Engineer: The site on flagellar assembly protein FliW mixes acidic side chains, hydrophobic ones and exposed backbone. How can a nanobody cover such a surface without stranding polar groups away from water?

The target is: MTGLVTFIAPPPGLSPLTEFGLEPVEEADGLYSLRSLDAPDIRLFVIDAPVYLPDYNPEVSAQQLESIGASGSDDVRVLVVTTIGDDGPSANLMAPILMHATSGEATQLILGDEWPLRMPLGA

The starting binder is: EVQLVESGGGVVQPGGSLRLSCAASGFTLKHSPLYWYRQAAGIERELIASIPVGIFEYYVDSVKGRFTISRDNSENTMYLQMNSLRAEDTGLYYCAAVKVVEGPSSRKKRYDYWGQGTLVTVSS

Co-folded model of the target and the binder:
């Protein structure tokens, strides 16, 4: 999906940025770049959790859903920031991005310590 | 109908090589997560090699340096090149691939497909 993603508050570490473009990476289904509109040098990669992390089902509260205008889990997508290090690609399972599927309104959650910051992809 | 068909298994001496193939029909492998699993007698199926995201290759320690996963988009086929084979590599080898479909509200859905397996026997 190509579109505008609007965070209700800047993601951690990216203040004051809230508006991003979401562009698919053509060589990998379910992988996207997330690029700041105001600071285009700022770019993240994100994955659709159901595609790459099928067992990843963090609990999302009704308050978290309502904060982005969602009525239920069917209205939202769960995106996870992916980085590439010396040991290959990894995903931040502690801080998923919850995005309203229609409006593009988003929030980055901070989950508990039971979720890894750097989950290797591929295992 | 989606189908994955493995081939290339057989009997080989220790130190030998085999190349397994997994031909896909009903969808294209080009952008898909791809996997090879191995099942020895009495043991659960274990992942041994994958291309989980884009072009990145993952291998378990027991096969690193000996096995290579690859994909040929023109033939819609993935491969497992197995070198320096050992008795403990004996088992049934399965390929698996993920088909990604866009569902309602642009949400992505994942469908996992498996081959029927090809037997590799490393006999002393």
């Amino acid at each position: 999906m190509t579109g505008l993603v609007t965070f209700i508050a800047p993601p951690p570490g990216l203040s004051p940025l809230t508006e991003f473009g979401l562009e698919p990476v053509e060589e990998a289904d379910g992988l996207y770049s997330l690029r700041s509109l105001d600071a285009p040098d700022i770019r993240l990669f994100v994955i659709d959790a159901p595609v790459y992390l099928p067992d990843y089902n963090p609990e999302v509260s009704a308050q978290q859903l309502e904060s982005i205008g969602a009525s239920g889990s069917d209205d939202v997508r769960v995106l996870v920031v992916t980085t590439i290090g010396d040991d290959g690609p990894s995903a931040n399972l502690m801080a998923p991005i919850l995005m309203h599927a229609t409006s593009g309104e988003a929030t980055q959650l901070i989950l508990g310590d039971e979720w890894p910051l750097r989950m290797p992809l591929g295992a | 109908e989606v189908q994955l068909v493995e081939s290339g298994g057989g009997v080989v001496q220790p130190g030998g090589s085999l190349r397994l193939s997994c031909a896909a029909s009903g969808f294209t492998l080009k952008h898909s997560p791809l996997y090879w699993y191995r099942q020895a007698a009495g043991i659960e199926r274990e992942l041994i090699a994958s291309i989980p995201v884009g072009i990145f290759e993952y291998y378990v320690d027991s096969v690193k340096g000996r096995f290579t996963i690859s994909r040929d988009n023109s033939e819609n086929t993935m491969y497992l090149q197995m070198n320096s084979l050992r008795a403990e590599d004996t088992g049934l080898y399965y390929c698996a691939a993920v088909k990604v479909v866009e569902g309602p509200s642009s949400r992505k859905k994942r469908y996992d497909y498996w081959g029927q397996g090809t037997l590799v026997t490393v006999s002393s």

Analyst: We can compare each candidate with the parent, the best design so far. Every structure and binding outcome here is computed, not measured. Numbering runs sequentially along each chain, with no antibody scheme.

Engineer: Binder S106, in CDR3, only grazes target R77. What does S106->G do to the strength of the complex?

Analyst: Nothing notable is predicted, so the parent stays. Glycine also grazes that arginine, suggesting the serine side chain contributes little.

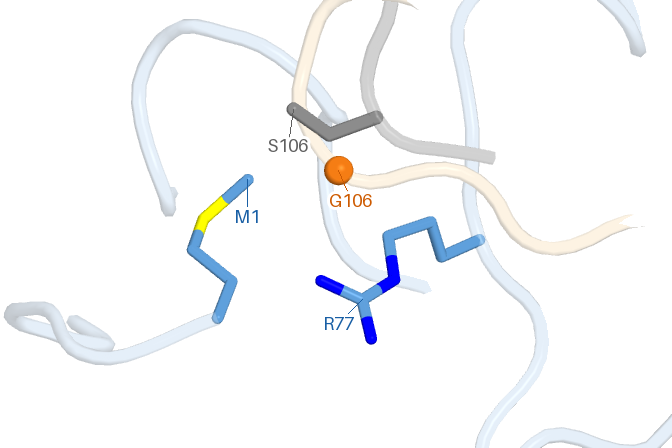
S106->G near target M1 and R77, with the old side chain gray, the new one orange and target residues blue. Dashes in these pictures mark polar contacts in a single prediction; the text follows the consensus of the predictions, so the two can differ.

Engineer: Binder P52, in CDR2, rests against target L121 and G122. Does the P52->I variant bind more tightly?

Analyst: No, predicted binding is weaker, and proline stays. No reliable pose emerges, so contacts cannot explain the loss.

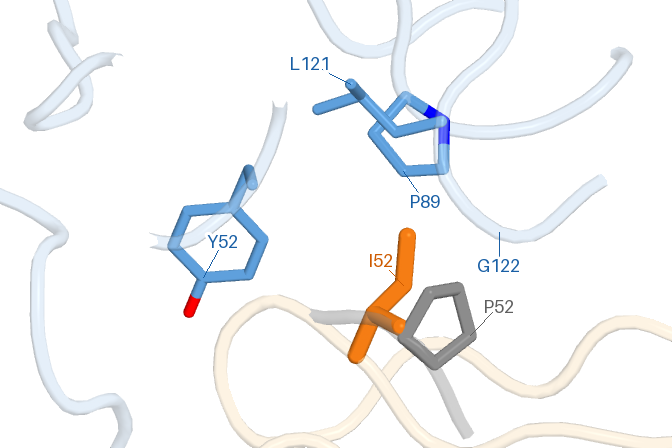
P52->I with target Y52, P89, L121 and G122.

Engineer: In CDR1, binder H31 hydrogen-bonds to target E26's backbone, touches E27 and pairs backbones with D29. With H31->K, would the complex be more or less stable?

Analyst: More stable, as modelled, and this becomes the parent. Lysine keeps the backbone pairing and lies along the target loop from E26 through D29. A flexible, positive side chain probably suits this acidic stretch.

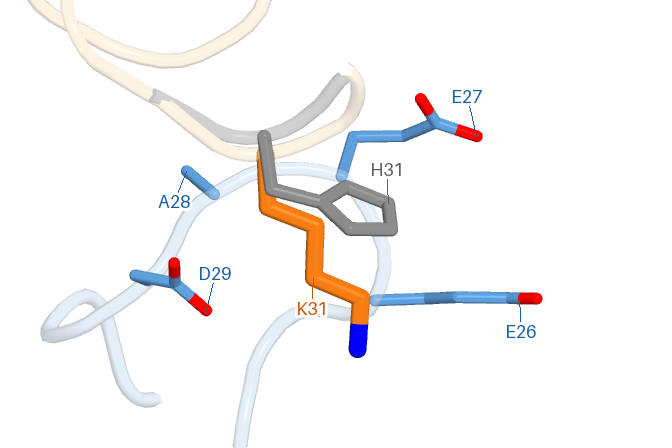
H31->K beside target E26, E27, A28 and D29.

Engineer: Binder K108, in CDR3, sits against target D48 and V51. Does K108->L reduce affinity?

Analyst: No, predicted affinity increases, and leucine is carried forward. It touches the same two residues, though binder V53 loses contact with target L121. Hydrophobic fit against the target's valine may matter more here than charge.

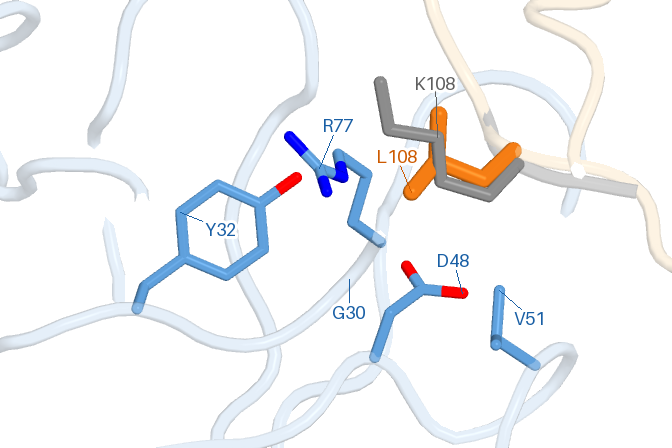
K108->L with target Y32, D48, V51 and R77.

Engineer: Binder V100, also in CDR3, contacts target D29 and V51. What does V100->N do to the complex?

Analyst: It greatly weakens it in the prediction, so valine stays. There is no trustworthy pose, but a polar amide may be a poor replacement for a nonpolar contact.

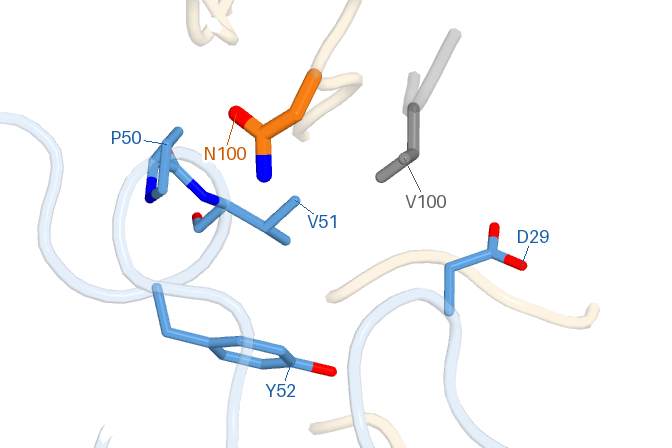
V100->N laid onto the parent's pose, near target D29, P50, V51 and Y52.

Engineer: The binder's CDR3 residue R110 hydrogen-bonds to target V51's backbone and leans on V51 and P54. Does R110->K give tighter binding?

Analyst: No, computed binding is far weaker, and arginine stays. Lysine keeps the packing but loses the hydrogen bond, while binder R107 loses its salt bridge to target D74. Charge alone apparently cannot replace arginine's reach and bonding geometry.

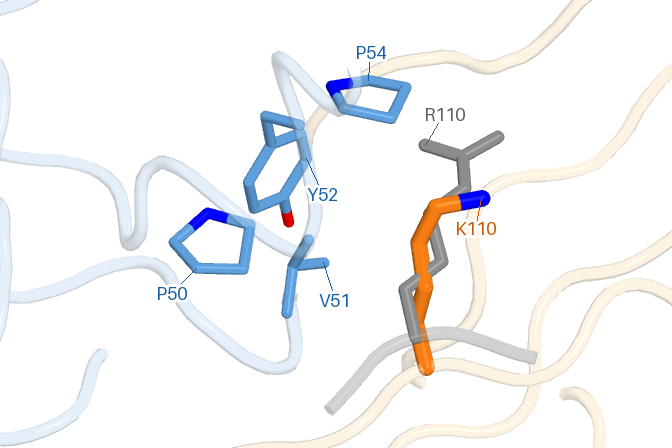
R110->K beside target P50, V51, Y52 and P54.

Engineer: Binder S106 still just brushes target R77. Would S106->G make this parent's complex more or less stable?

Analyst: About equally stable, by prediction, so the parent is unchanged. The marginal contact persists, and the hydroxyl again looks dispensable.

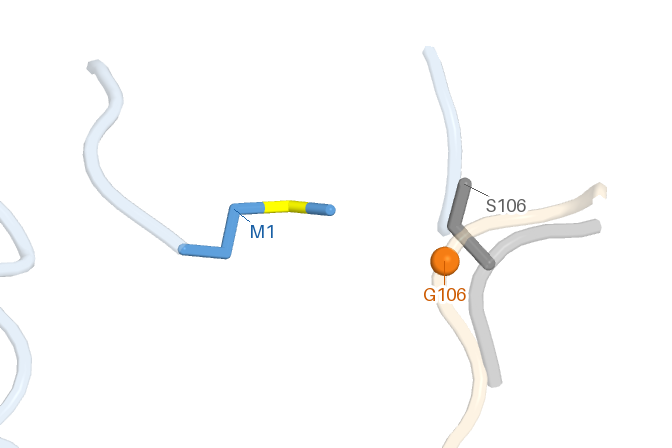
S106->G near target M1.

Engineer: Binder G54, in CDR2, skims target E27 and A28, as binder S106 does target R77. Do G54->D and S106->F together reduce affinity?

Analyst: Yes, predicted affinity drops sharply, and neither is kept. The aspartate sits close to target E27, while the phenylalanine only grazes target R77 and A101. Repulsion between the acids is plausible, though neither substitution is isolated.

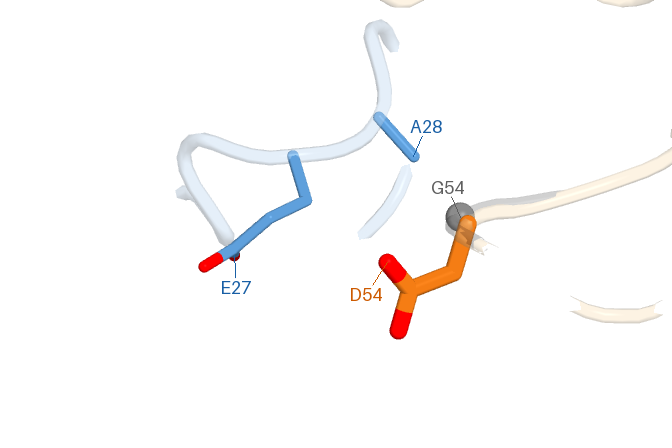
G54->D beside target E27 and A28.

Engineer: Binder S50, in CDR2, hydrogen-bonds to the backbone of target G122. What does S50->T do to the strength of the complex?

Analyst: It is predicted to weaken it, so serine stays. Threonine touches that glycine without the hydrogen bond, perhaps because its extra methyl turns the hydroxyl away.

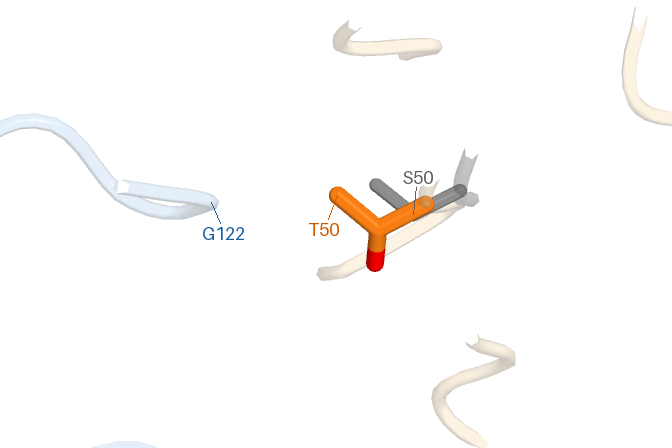
S50->T beside target G122.

Engineer: If that same hydrogen-bonding serine changes by S50->I, does the binder hold more tightly?

Analyst: No, modelled binding is far weaker, and the parent stands. No dependable pose results. Isoleucine lacks the hydroxyl and may also be too bulky.

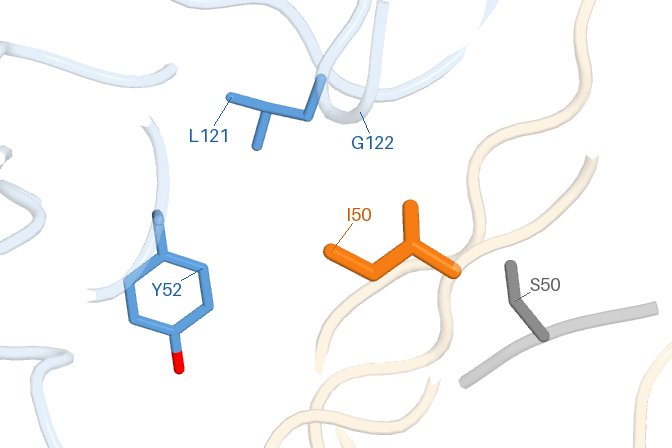
S50->I with target Y52, L121 and G122.

Engineer: Binder P33, in CDR1, lightly touches target Y52, and binder S106 grazes target R77. With P33->L and S106->D, would the complex be more or less stable?

Analyst: Much less stable, as computed, so both are dropped. The binder sits differently, with leucine against target A28 and Y52 and aspartate making no steady contact. The larger leucine might force that shift, but either substitution could be responsible.

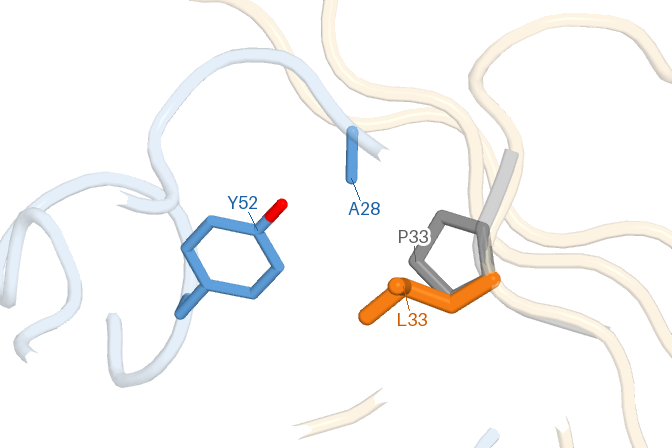
P33->L near target A28 and Y52, with the parent laid onto the new pose.

Engineer: Binder V53, in CDR2, nestles against target L31, Y52 and P89, and binder P33 brushes that same tyrosine. Do P33->T and V53->S reduce affinity?

Analyst: Yes, expected affinity falls steeply, and the parent stays. The pose is uncertain. Losing a hydrophobic contact, proline's rigidity or both could account for the result.

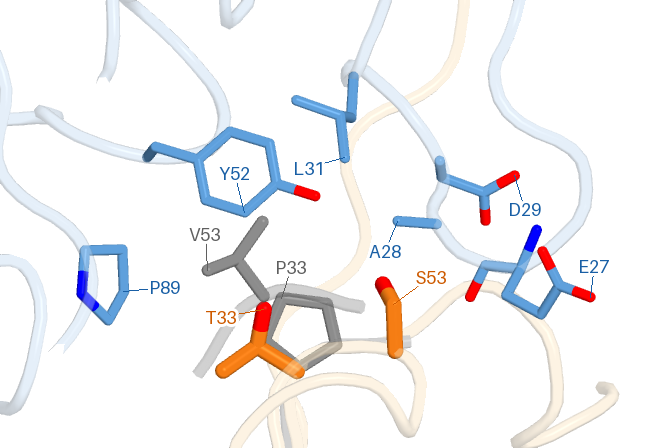
P33->T and V53->S laid onto the parent's pose, near target A28, L31, Y52 and P89.

Engineer: Binder P52 meets target L121 and G122, while binder V53 meets target L31, Y52 and P89. What do P52->I and V53->L together do to the complex?

Analyst: They strengthen it in the prediction, giving a new parent. Both positions keep their partners, and binder F56 trades target G88 for I84. The larger side chains may fill this hydrophobic patch better. Since P52->I alone fares worse in an earlier parent, its effect probably depends on context, and neither substitution earns separate credit.

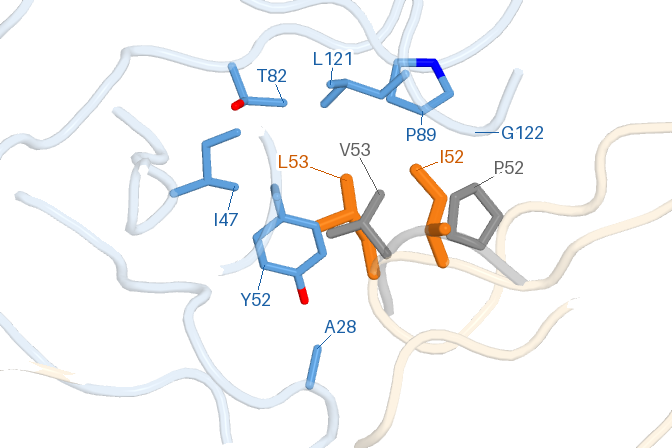
P52->I and V53->L with target Y52, P89, L121 and G122.

Engineer: Binder F56, in CDR2, lies on target I84 and P89, and binder L108 on target D48 and V51. Does a candidate with F56->Y and L108->R bind more tightly?

Analyst: No, predicted binding is far weaker, and neither is adopted. Tyrosine keeps the same partners. Arginine hydrogen-bonds to target Y32 and forms a salt bridge with D48, but leaves V51 and approaches the target's positive R77. That trade may be costly, though this pair cannot assign blame.

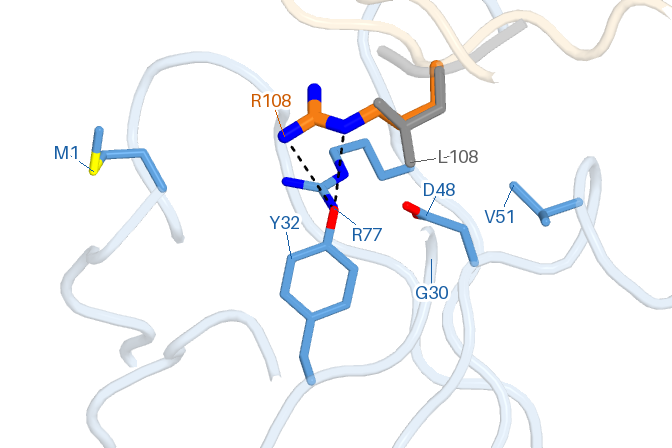
L108->R with target Y32, D48, V51 and R77.

Engineer: Binder K31 runs along target E26 through D29, with a salt bridge to E26, and binder G54 skims target E27 and A28. Would K31->D with G54->Y make the complex more or less stable?

Analyst: Far less stable, as modelled, so the parent holds. Aspartate keeps the backbone pairing but loses the salt bridge and sits near target D29's negative charge. Tyrosine rests on target E27. Charge reversal is a likely cause, although the added bulk may contribute.

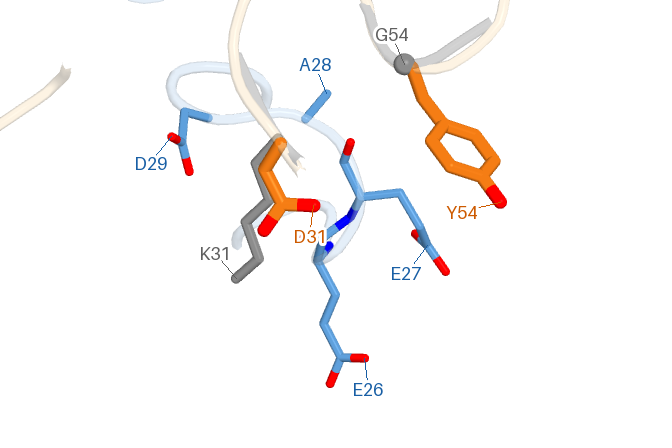
K31->D and G54->Y beside target E26, E27, A28 and D29.

Engineer: Binder L108 contacts target D48 and V51. Does L108->R alone reduce affinity?

Analyst: Yes, computed affinity decreases greatly, and leucine stays. Arginine again bonds to target Y32 and D48, loses V51 and nears R77. This substitution suffices for a large loss, probably because the new polar bonds cannot repay the repulsion and lost packing.

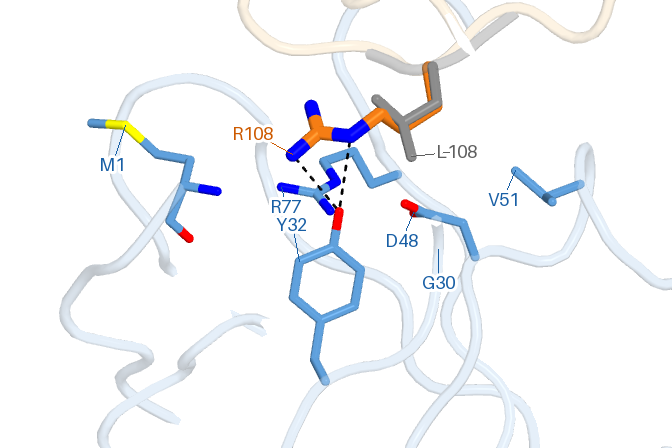
L108->R among target G30, Y32, D48, V51 and R77.

Engineer: Which design comes out best overall?

Analyst: The one carrying H31->K, P52->I, V53->L and K108->L. It is predicted to bind far better than the start, with a confidently modelled interface.

Its sequence is: EVQLVESGGGVVQPGGSLRLSCAASGFTLKKSPLYWYRQAAGIERELIASIILGIFEYYVDSVKGRFTISRDNSENTMYLQMNSLRAEDTGLYYCAAVKVVEGPSSRLKRYDYWGQGTLVTVSS

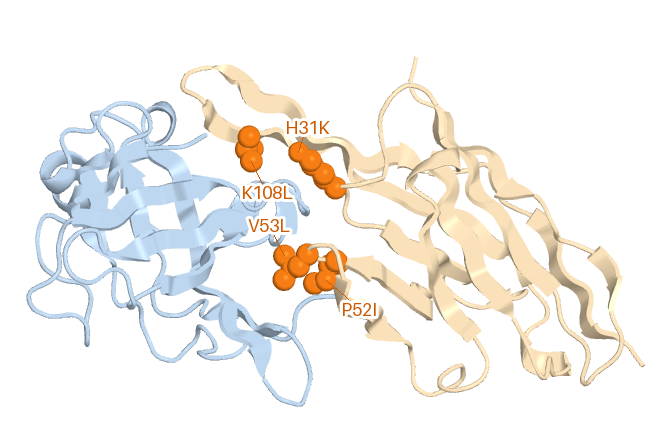
The whole final complex, with the target pale blue, the binder pale orange and side chains that differ from the start as orange spheres.

Engineer: What does this target want from a binder?

Analyst: The predictions favor lysine at binder position 31, against the target's acidic loop. They favor hydrophobic side chains in CDR2, with I52 and L53 taken together and F56 alongside, and in CDR3, where V100 and L108 meet target V51. Binder S50 and R110 supply hydrogen bonds to the target's backbone that even close relatives fail to reproduce, and binder R107 pairs with target D74.

On the binder, the predictions disfavor beta-branched residues at 50, asparagine at 100, arginine at 108 and lysine at 110. Acids at 31 or 54 and replacements for P33 also look risky, though that evidence comes only from paired substitutions. Position 106 accepts serine or glycine about equally.